A leucine on the flank of a helix lies at the centre of this site on phosphoheptose isomerase from the Parcubacteria group. Around it are polar and charged side chains, the enzyme's N-terminus and a loop from later in the chain.

The target sequence: MHTAVETYLTNASLALKVASEEKGVITRTEEAITRIARCFQDGGTLLIAGNGGSAADAEHFATEFTGRFMKERKARPAISLASSTSMLTAWSNDHNFEDVFARQIEAFGKAGDVFIGISTSGNSKNIIRAVSKAKTLGLTSITLLGNSGGELQGLADITIAVQDTRTSHIQEVQIALIHCICQEVEKTFTE

The starting design, a minibinder of 65 residues: NLSSEQTKRIARVIVRFLKDLYDRGAYTREEALEFAKSSSKNYGFSDEDAREVLRQLREYFDSKQ

A model of the two together, with the target as the first chain:
Amino acid sequence: MHTAVETYLTNASLALKVASEEKGVITRTEEAITRIARCFQDGGTLLIAGNGGSAADAEHFATEFTGRFMKERKARPAISLASSTSMLTAWSNDHNFEDVFARQIEAFGKAGDVFIGISTSGNSKNIIRAVSKAKTLGLTSITLLGNSGGELQGLADITIAVQDTRTSHIQEVQIALIHCICQEVEKTFTE
Amino acid sequence: NLSSEQTKRIARVIVRFLKDLYDRGAYTREEALEFAKSSSKNYGFSDEDAREVLRQLREYFDSKQ
């Protein structure tokens, strides 16, 4: 008989193993690394959004570039669009929740920047709206999704869909992919 | 919703993963089959695909008696 902890970690291990053998996940992550590295090389900014645990992941992701991951180097501009409680609450109270990230892309995003949307369900309306706004403004869009990608499948320029239905295991795989992206992009920094 | 090819790829991963746990003595036959049922549900397998995963595992475990 296995303990609940052992069972949980075994499921997490399977989720990672499944992801490691999904050619689409691997190929699209490599593509994301290339595009993010190019964005920084060209002086662009990374804008990242998510809800709940994916909001925490968006903040974590941005921090790895404004701070550092493994290497001492110049800061790179990355912003979590999930970080301003006043923006999120005021816009939601006065307008709607669906446009809270799209509105910030309008304010901060420029052609050549990259938007990254994180959604375990693949159906987050505020991420769908953000992808649409990014496209209109000439940003490259990347999504980290779970399930079969949901409504977001195929909407972004680069879609990375983790094949799992349990939110926690999706997020565990997504954070592993985020760290991989941070490591490989950071390797391209010359200063 | 996974495509038929995606489902077959994931099914192969599940089977190999559980064969390995069984061979190491980490999982009994019953534990592996129960895990396979849960995993098939998690990935949204059809009834046919879920039965095939169990069939392959049972065949493997029977060969190891």

That leucine, target L14, meets binder I14 and F17 from the first helix and F35 from the second. Binder R9 and R16 form salt bridges with target E22 and E21. All structures and changes in binding described here are computed, not measured. Each mutant is compared with the template, the best design up to that point. Mutations always refer to the binder.

Y27->F removes the hydroxyl from a loop tyrosine that rests against target H2. The mutant comes out level in the prediction, so the template stays. The ring keeps H2 and adds target T10, while binder I10 loses target Q163. The hydroxyl appears dispensable.

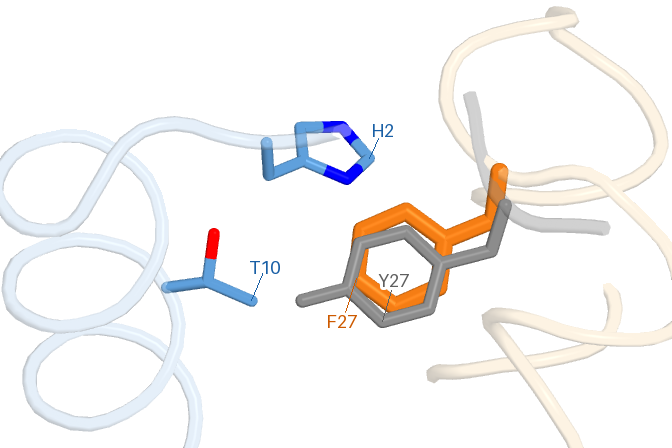
Y27->F beside target H2 and T10, with the old side chain in gray, the new one in orange and target residues in blue. In every panel, a dashed line is a polar contact in that particular model; some don't hold up in repeat predictions, and the text doesn't count them.

I10->P/N42->E alters both helices. I10 lies against target V18 and Q163, while N42 touches target R166 and hydrogen-bonds through its backbone to T165. The prediction puts this pair behind. Proline retains only V18, and binder N1 loses its bond to target S148. Glutamate gains a salt bridge with R166 but approaches the like charge of target D164. Repulsion or a proline-strained helix could be responsible.

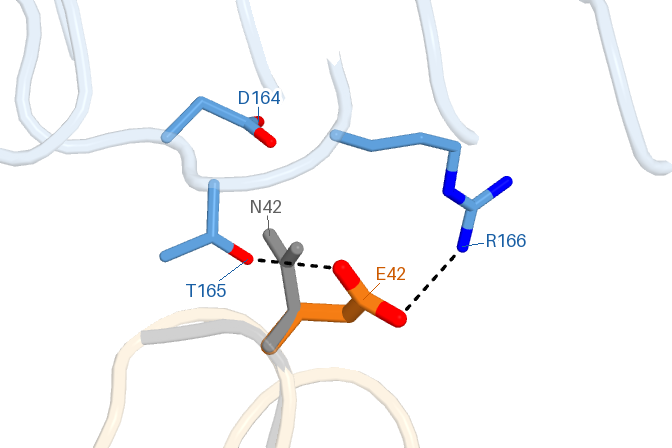
N42->E with target D164, T165 and R166.

N1->L replaces the binder's first residue, whose backbone bonds to target S148. Predicted binding is essentially unchanged, and the mutation is not kept. Leucine only brushes S148, suggesting that this terminal bond contributes little.

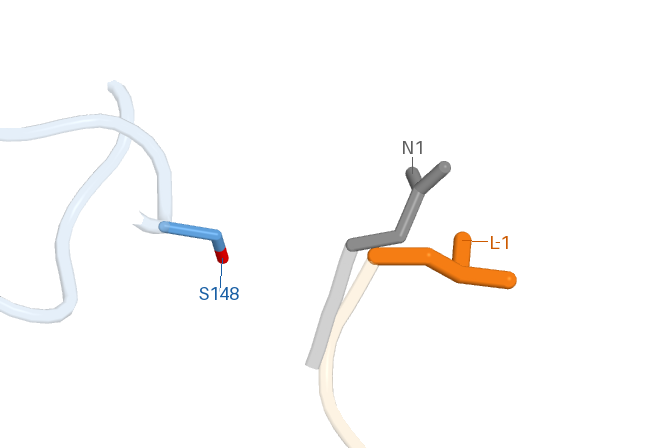
N1->L near target S148.

V13->R puts a long cation in place of a first-helix valine nestled against target K17 and V18. It comes out far behind in the prediction. Arginine reaches target L14, keeps K17 and forms a salt bridge with E21, but leaves V18. An ion pair is probably poor compensation for the fit of a compact nonpolar group.

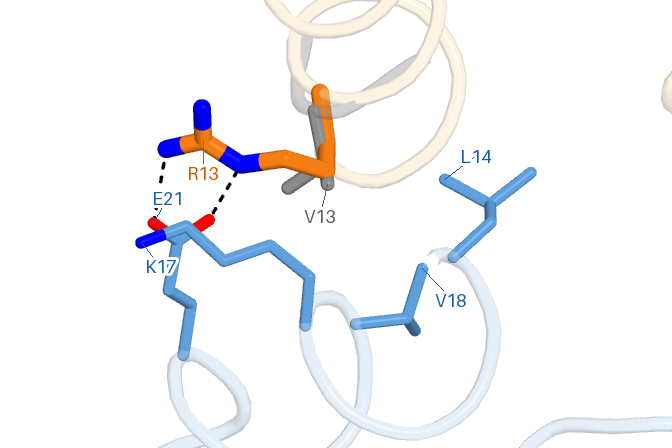
V13->R among target L14, K17, V18 and E21.

Y43->R exchanges a second-helix tyrosine that touches and hydrogen-bonds to target D164. In the prediction, the mutant falls behind. Arginine makes a salt bridge with D164 and contacts target L14, yet a flexible, charged chain seems to suit this spot less than a ring.

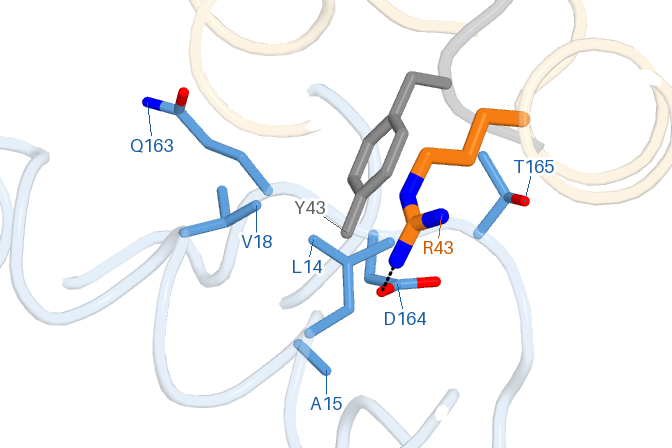
Y43->R with target L14, A15, V18, Q163, D164 and T165.

S39->A/N42->G trims the second helix, where S39 grazes target L14 and N42 meets target T165 and R166. This mutant comes out ahead in the prediction and becomes the template. Alanine still only grazes L14. Glycine gives up the R166 contact and adds a backbone-to-backbone hydrogen bond with T165. Binder Y43 now reaches L14, while binder I10 loses target Q163. Glycine may let the main chains meet more comfortably and alanine may steady the helix, but this comparison cannot divide the credit.

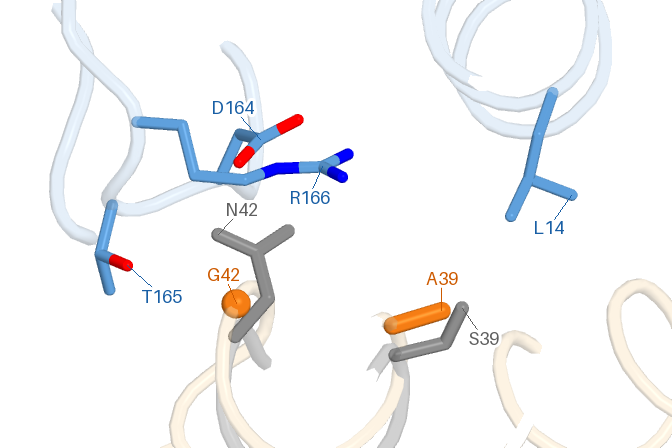
S39->A/N42->G with target L14, D164, T165 and R166.

E31->L/Y43->L introduces leucines in the second helix. E31 hydrogen-bonds to target H2 and the backbone of M1. In the current template, Y43 lies against target L14, V18, Q163 and D164 and bonds to R166. The pair ends up behind in the prediction. L31 touches H2 without the hydrogen bonds, and L43 keeps only L14 and D164. Binder I10 regains Q163, while binder I14 slips off the target leucine. Lost polar anchoring, thinner packing or both may be at fault.

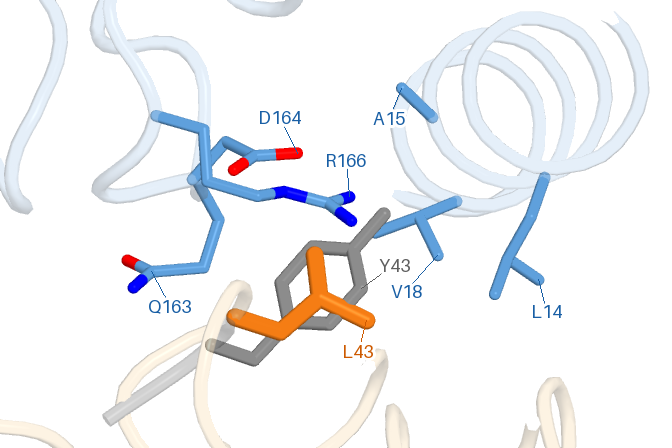
Y43->L with target L14, A15, V18, Q163, D164 and R166.

V13->E places an acid at the valine, which in this template contacts target K17, V18 and E21. The prediction leaves it far behind. Glutamate loses K17 and sits near the like charge of E21, and binder Y43 withdraws from target L14 and Q163. Repulsion may contribute, but since arginine also fares badly, losing the small hydrophobic side chain is the likelier common cause.

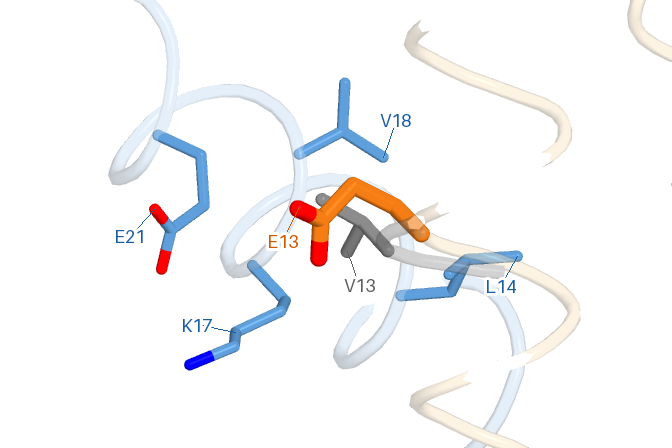
V13->E among target L14, K17, V18 and E21.

A26->F enlarges a loop residue whose backbone bonds to target H2. It comes out neither ahead nor behind in the prediction, and the template is retained. The bond persists and the ring finds no partner, as expected of a position that binds through its main chain.

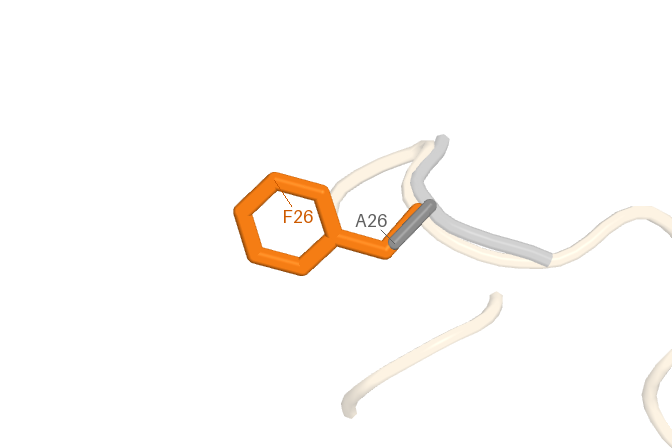
A26->F, with no target residue close enough to be drawn.

Y43->F takes the hydroxyl off the tyrosine that spans target L14, V18, Q163 and D164 and bonds to R166. The prediction places this mutant ahead, making it the new template. Phenylalanine gives up R166 and Q163, keeps the other partners and adds target A15, although binder I14 loosens from the target leucine. The ring probably settles better onto the nonpolar patch of L14, A15 and V18 without a hydroxyl to accommodate.

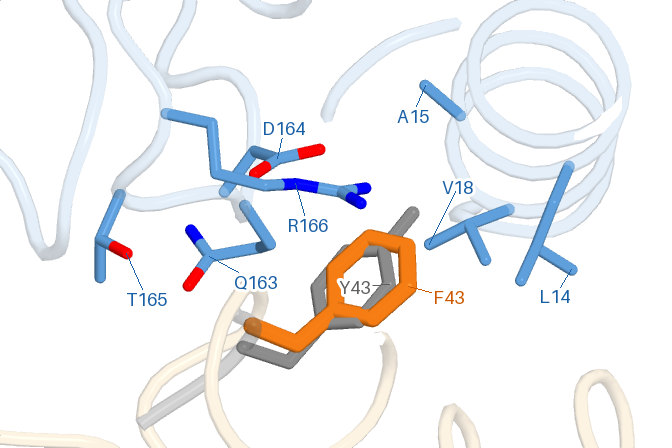
Y43->F with target L14, A15, V18, Q163, D164, T165 and R166.

I14->F/A39->V adds bulk to both helices. Binder I14 skims target L14, and A39 lightly touches target N11, L14 and R166. This combination comes out far behind in the prediction. Both new side chains press against L14, so added contact is no guarantee of a better fit. Crowding is plausible, though neither mutation can be blamed individually.

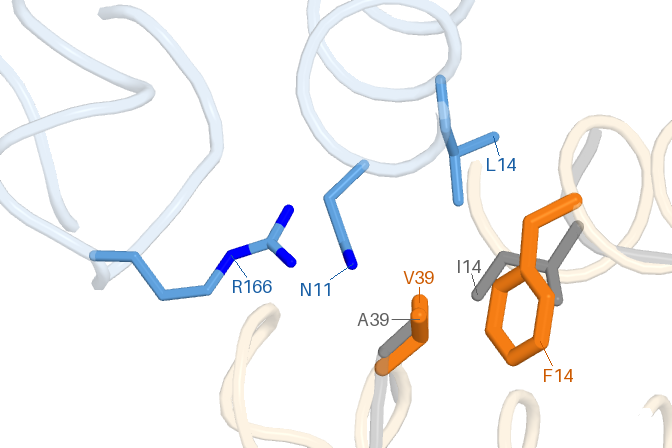
I14->F/A39->V around target N11, L14 and R166.

G42->N restores the original asparagine at the glycine whose backbone bonds to target T165. The reversion comes out behind in the prediction. Asparagine preserves those bonds and regains target R166, so the contacts do not explain the loss. The comparison does show that glycine itself is favored, perhaps because it adopts backbone angles that are more costly for other residues.

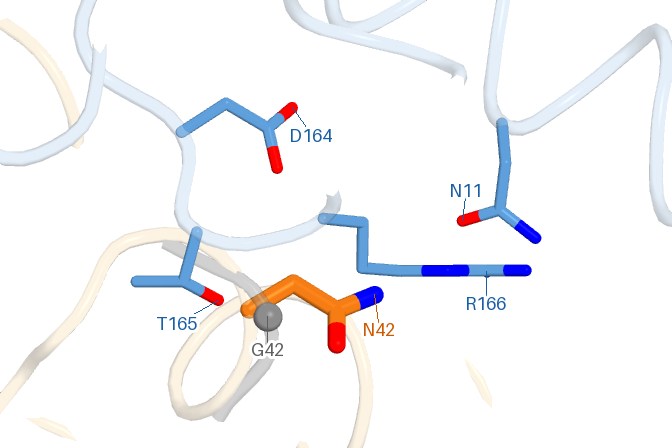
G42->N with target N11, D164, T165 and R166.

Q6->M/V13->W changes a first-helix glutamine that just reaches target Q163, along with the valine against target K17, V18 and E21. The mutant lands far behind in the prediction. Its placement on the target is too uncertain for contacts to be read. An oversized tryptophan would fit the other results at position 13, but methionine may share the responsibility.

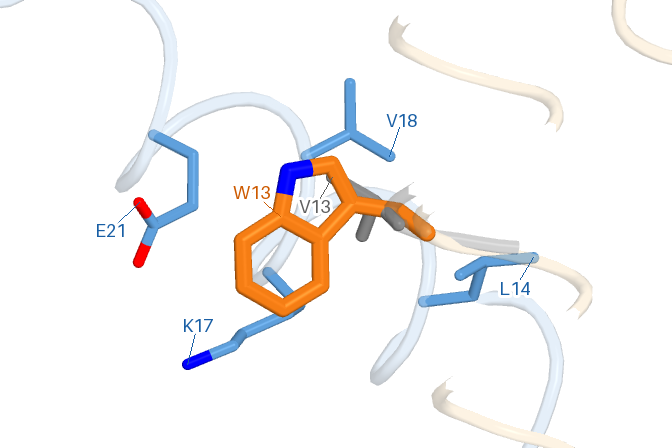
V13->W with target L14, K17, V18 and E21.

I14->Q/F35->I replaces the isoleucine skimming target L14 and the phenylalanine covering target T10, N11 and L14. The prediction has it behind the template. Q14 contacts the leucine, while I35 abandons the ring's partners for target T7. Binder F17 gains target K17, and binder Y27 touches and bonds to T10. These gains apparently cannot offset the missing ring, a polar group beside the leucine, or both.

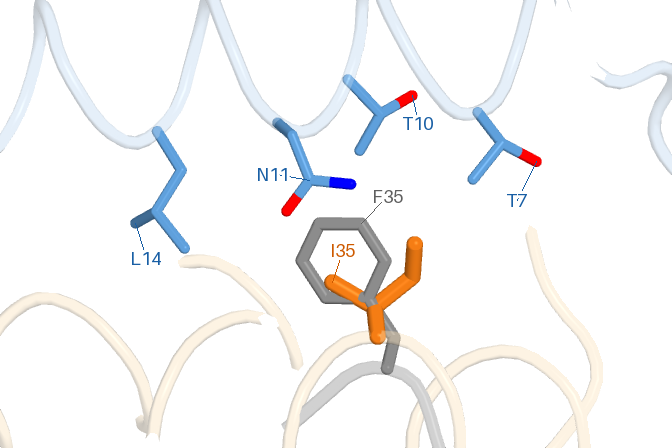
F35->I with target T7, T10, N11 and L14.

Y27->R/E31->D alters the tyrosine resting on target H2 and the glutamate bonded to target M1 and H2. Together they come out behind in the prediction. Both replacements touch H2, but the hydrogen bonds vanish. Aspartate may be too short to make them, which would echo their loss with leucine, although removal of the aromatic ring could also matter.

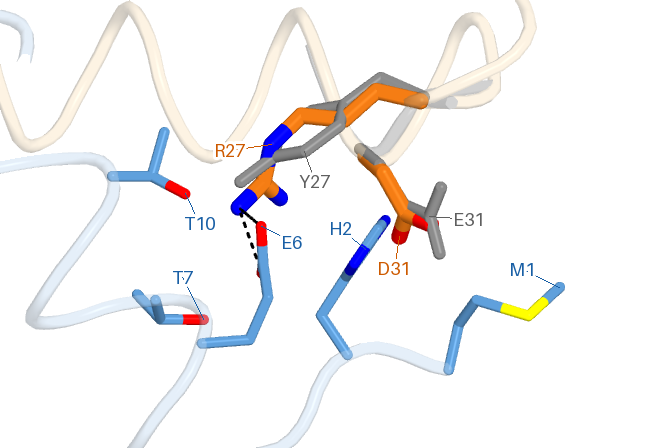
Y27->R/E31->D with target M1, H2, E6, T7 and T10.

F35->L/A39->G shrinks the ring over target T10, N11 and L14 and the alanine lightly touching target N11, L14 and R166. This mutant trails in the prediction. L35 only brushes T10 and N11, and G39 only R166. Binder I14, F17 and Y27 pick up target L14, K17 and T10, respectively. As with isoleucine, the ring's coverage is lost, and glycine may also weaken the helix.

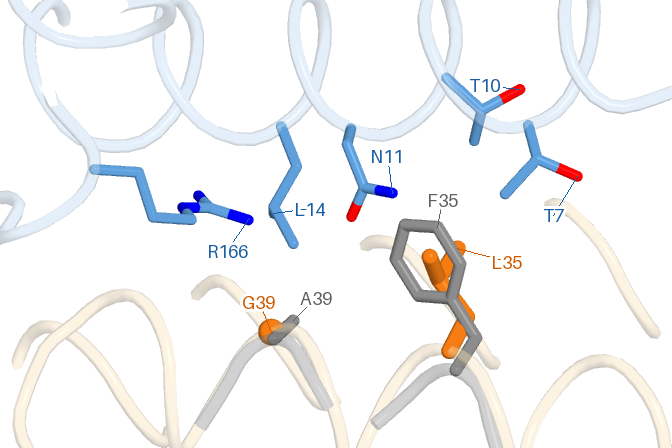
F35->L/A39->G with target T7, T10, N11, L14 and R166.

The best design carries S39->A/N42->G/Y43->F. It comes out far ahead of the starting design in the prediction, and its interface is modelled with confidence.

Its sequence: NLSSEQTKRIARVIVRFLKDLYDRGAYTREEALEFAKSASKGFGFSDEDAREVLRQLREYFDSKQ

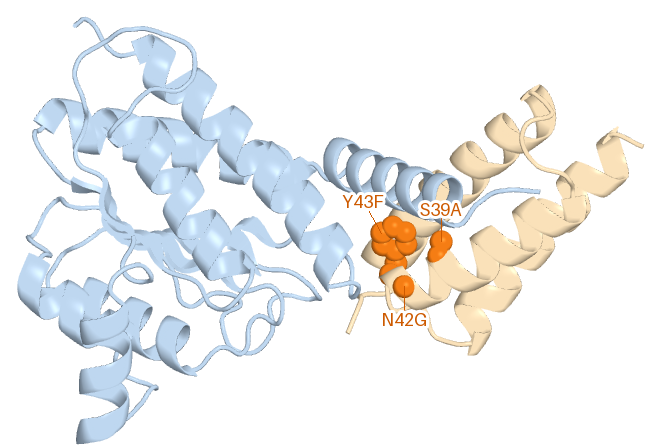
The whole final complex, with the target pale blue, the binder pale orange and side chains that differ from the start as orange spheres.

For this target, the predictions favor close nonpolar packing around its L14 and V18. The clearest binder preferences are compact valine at 13, glycine at 42 beside the target's T165 backbone, and phenylalanine at 43 over target L14, A15 and V18. Evidence from paired mutations also supports a ring at 35, glutamate at 31 for target M1 and H2, isoleucines at 10 and 14, and alanine at 39. Binder F17 and the R9 and R16 salt bridges persist but are untested, while positions 1, 26 and 27 tolerate the single changes tried. The predictions argue against charge at 13, added bulk crowding the central leucine, and trading well-fitted packing for a salt bridge.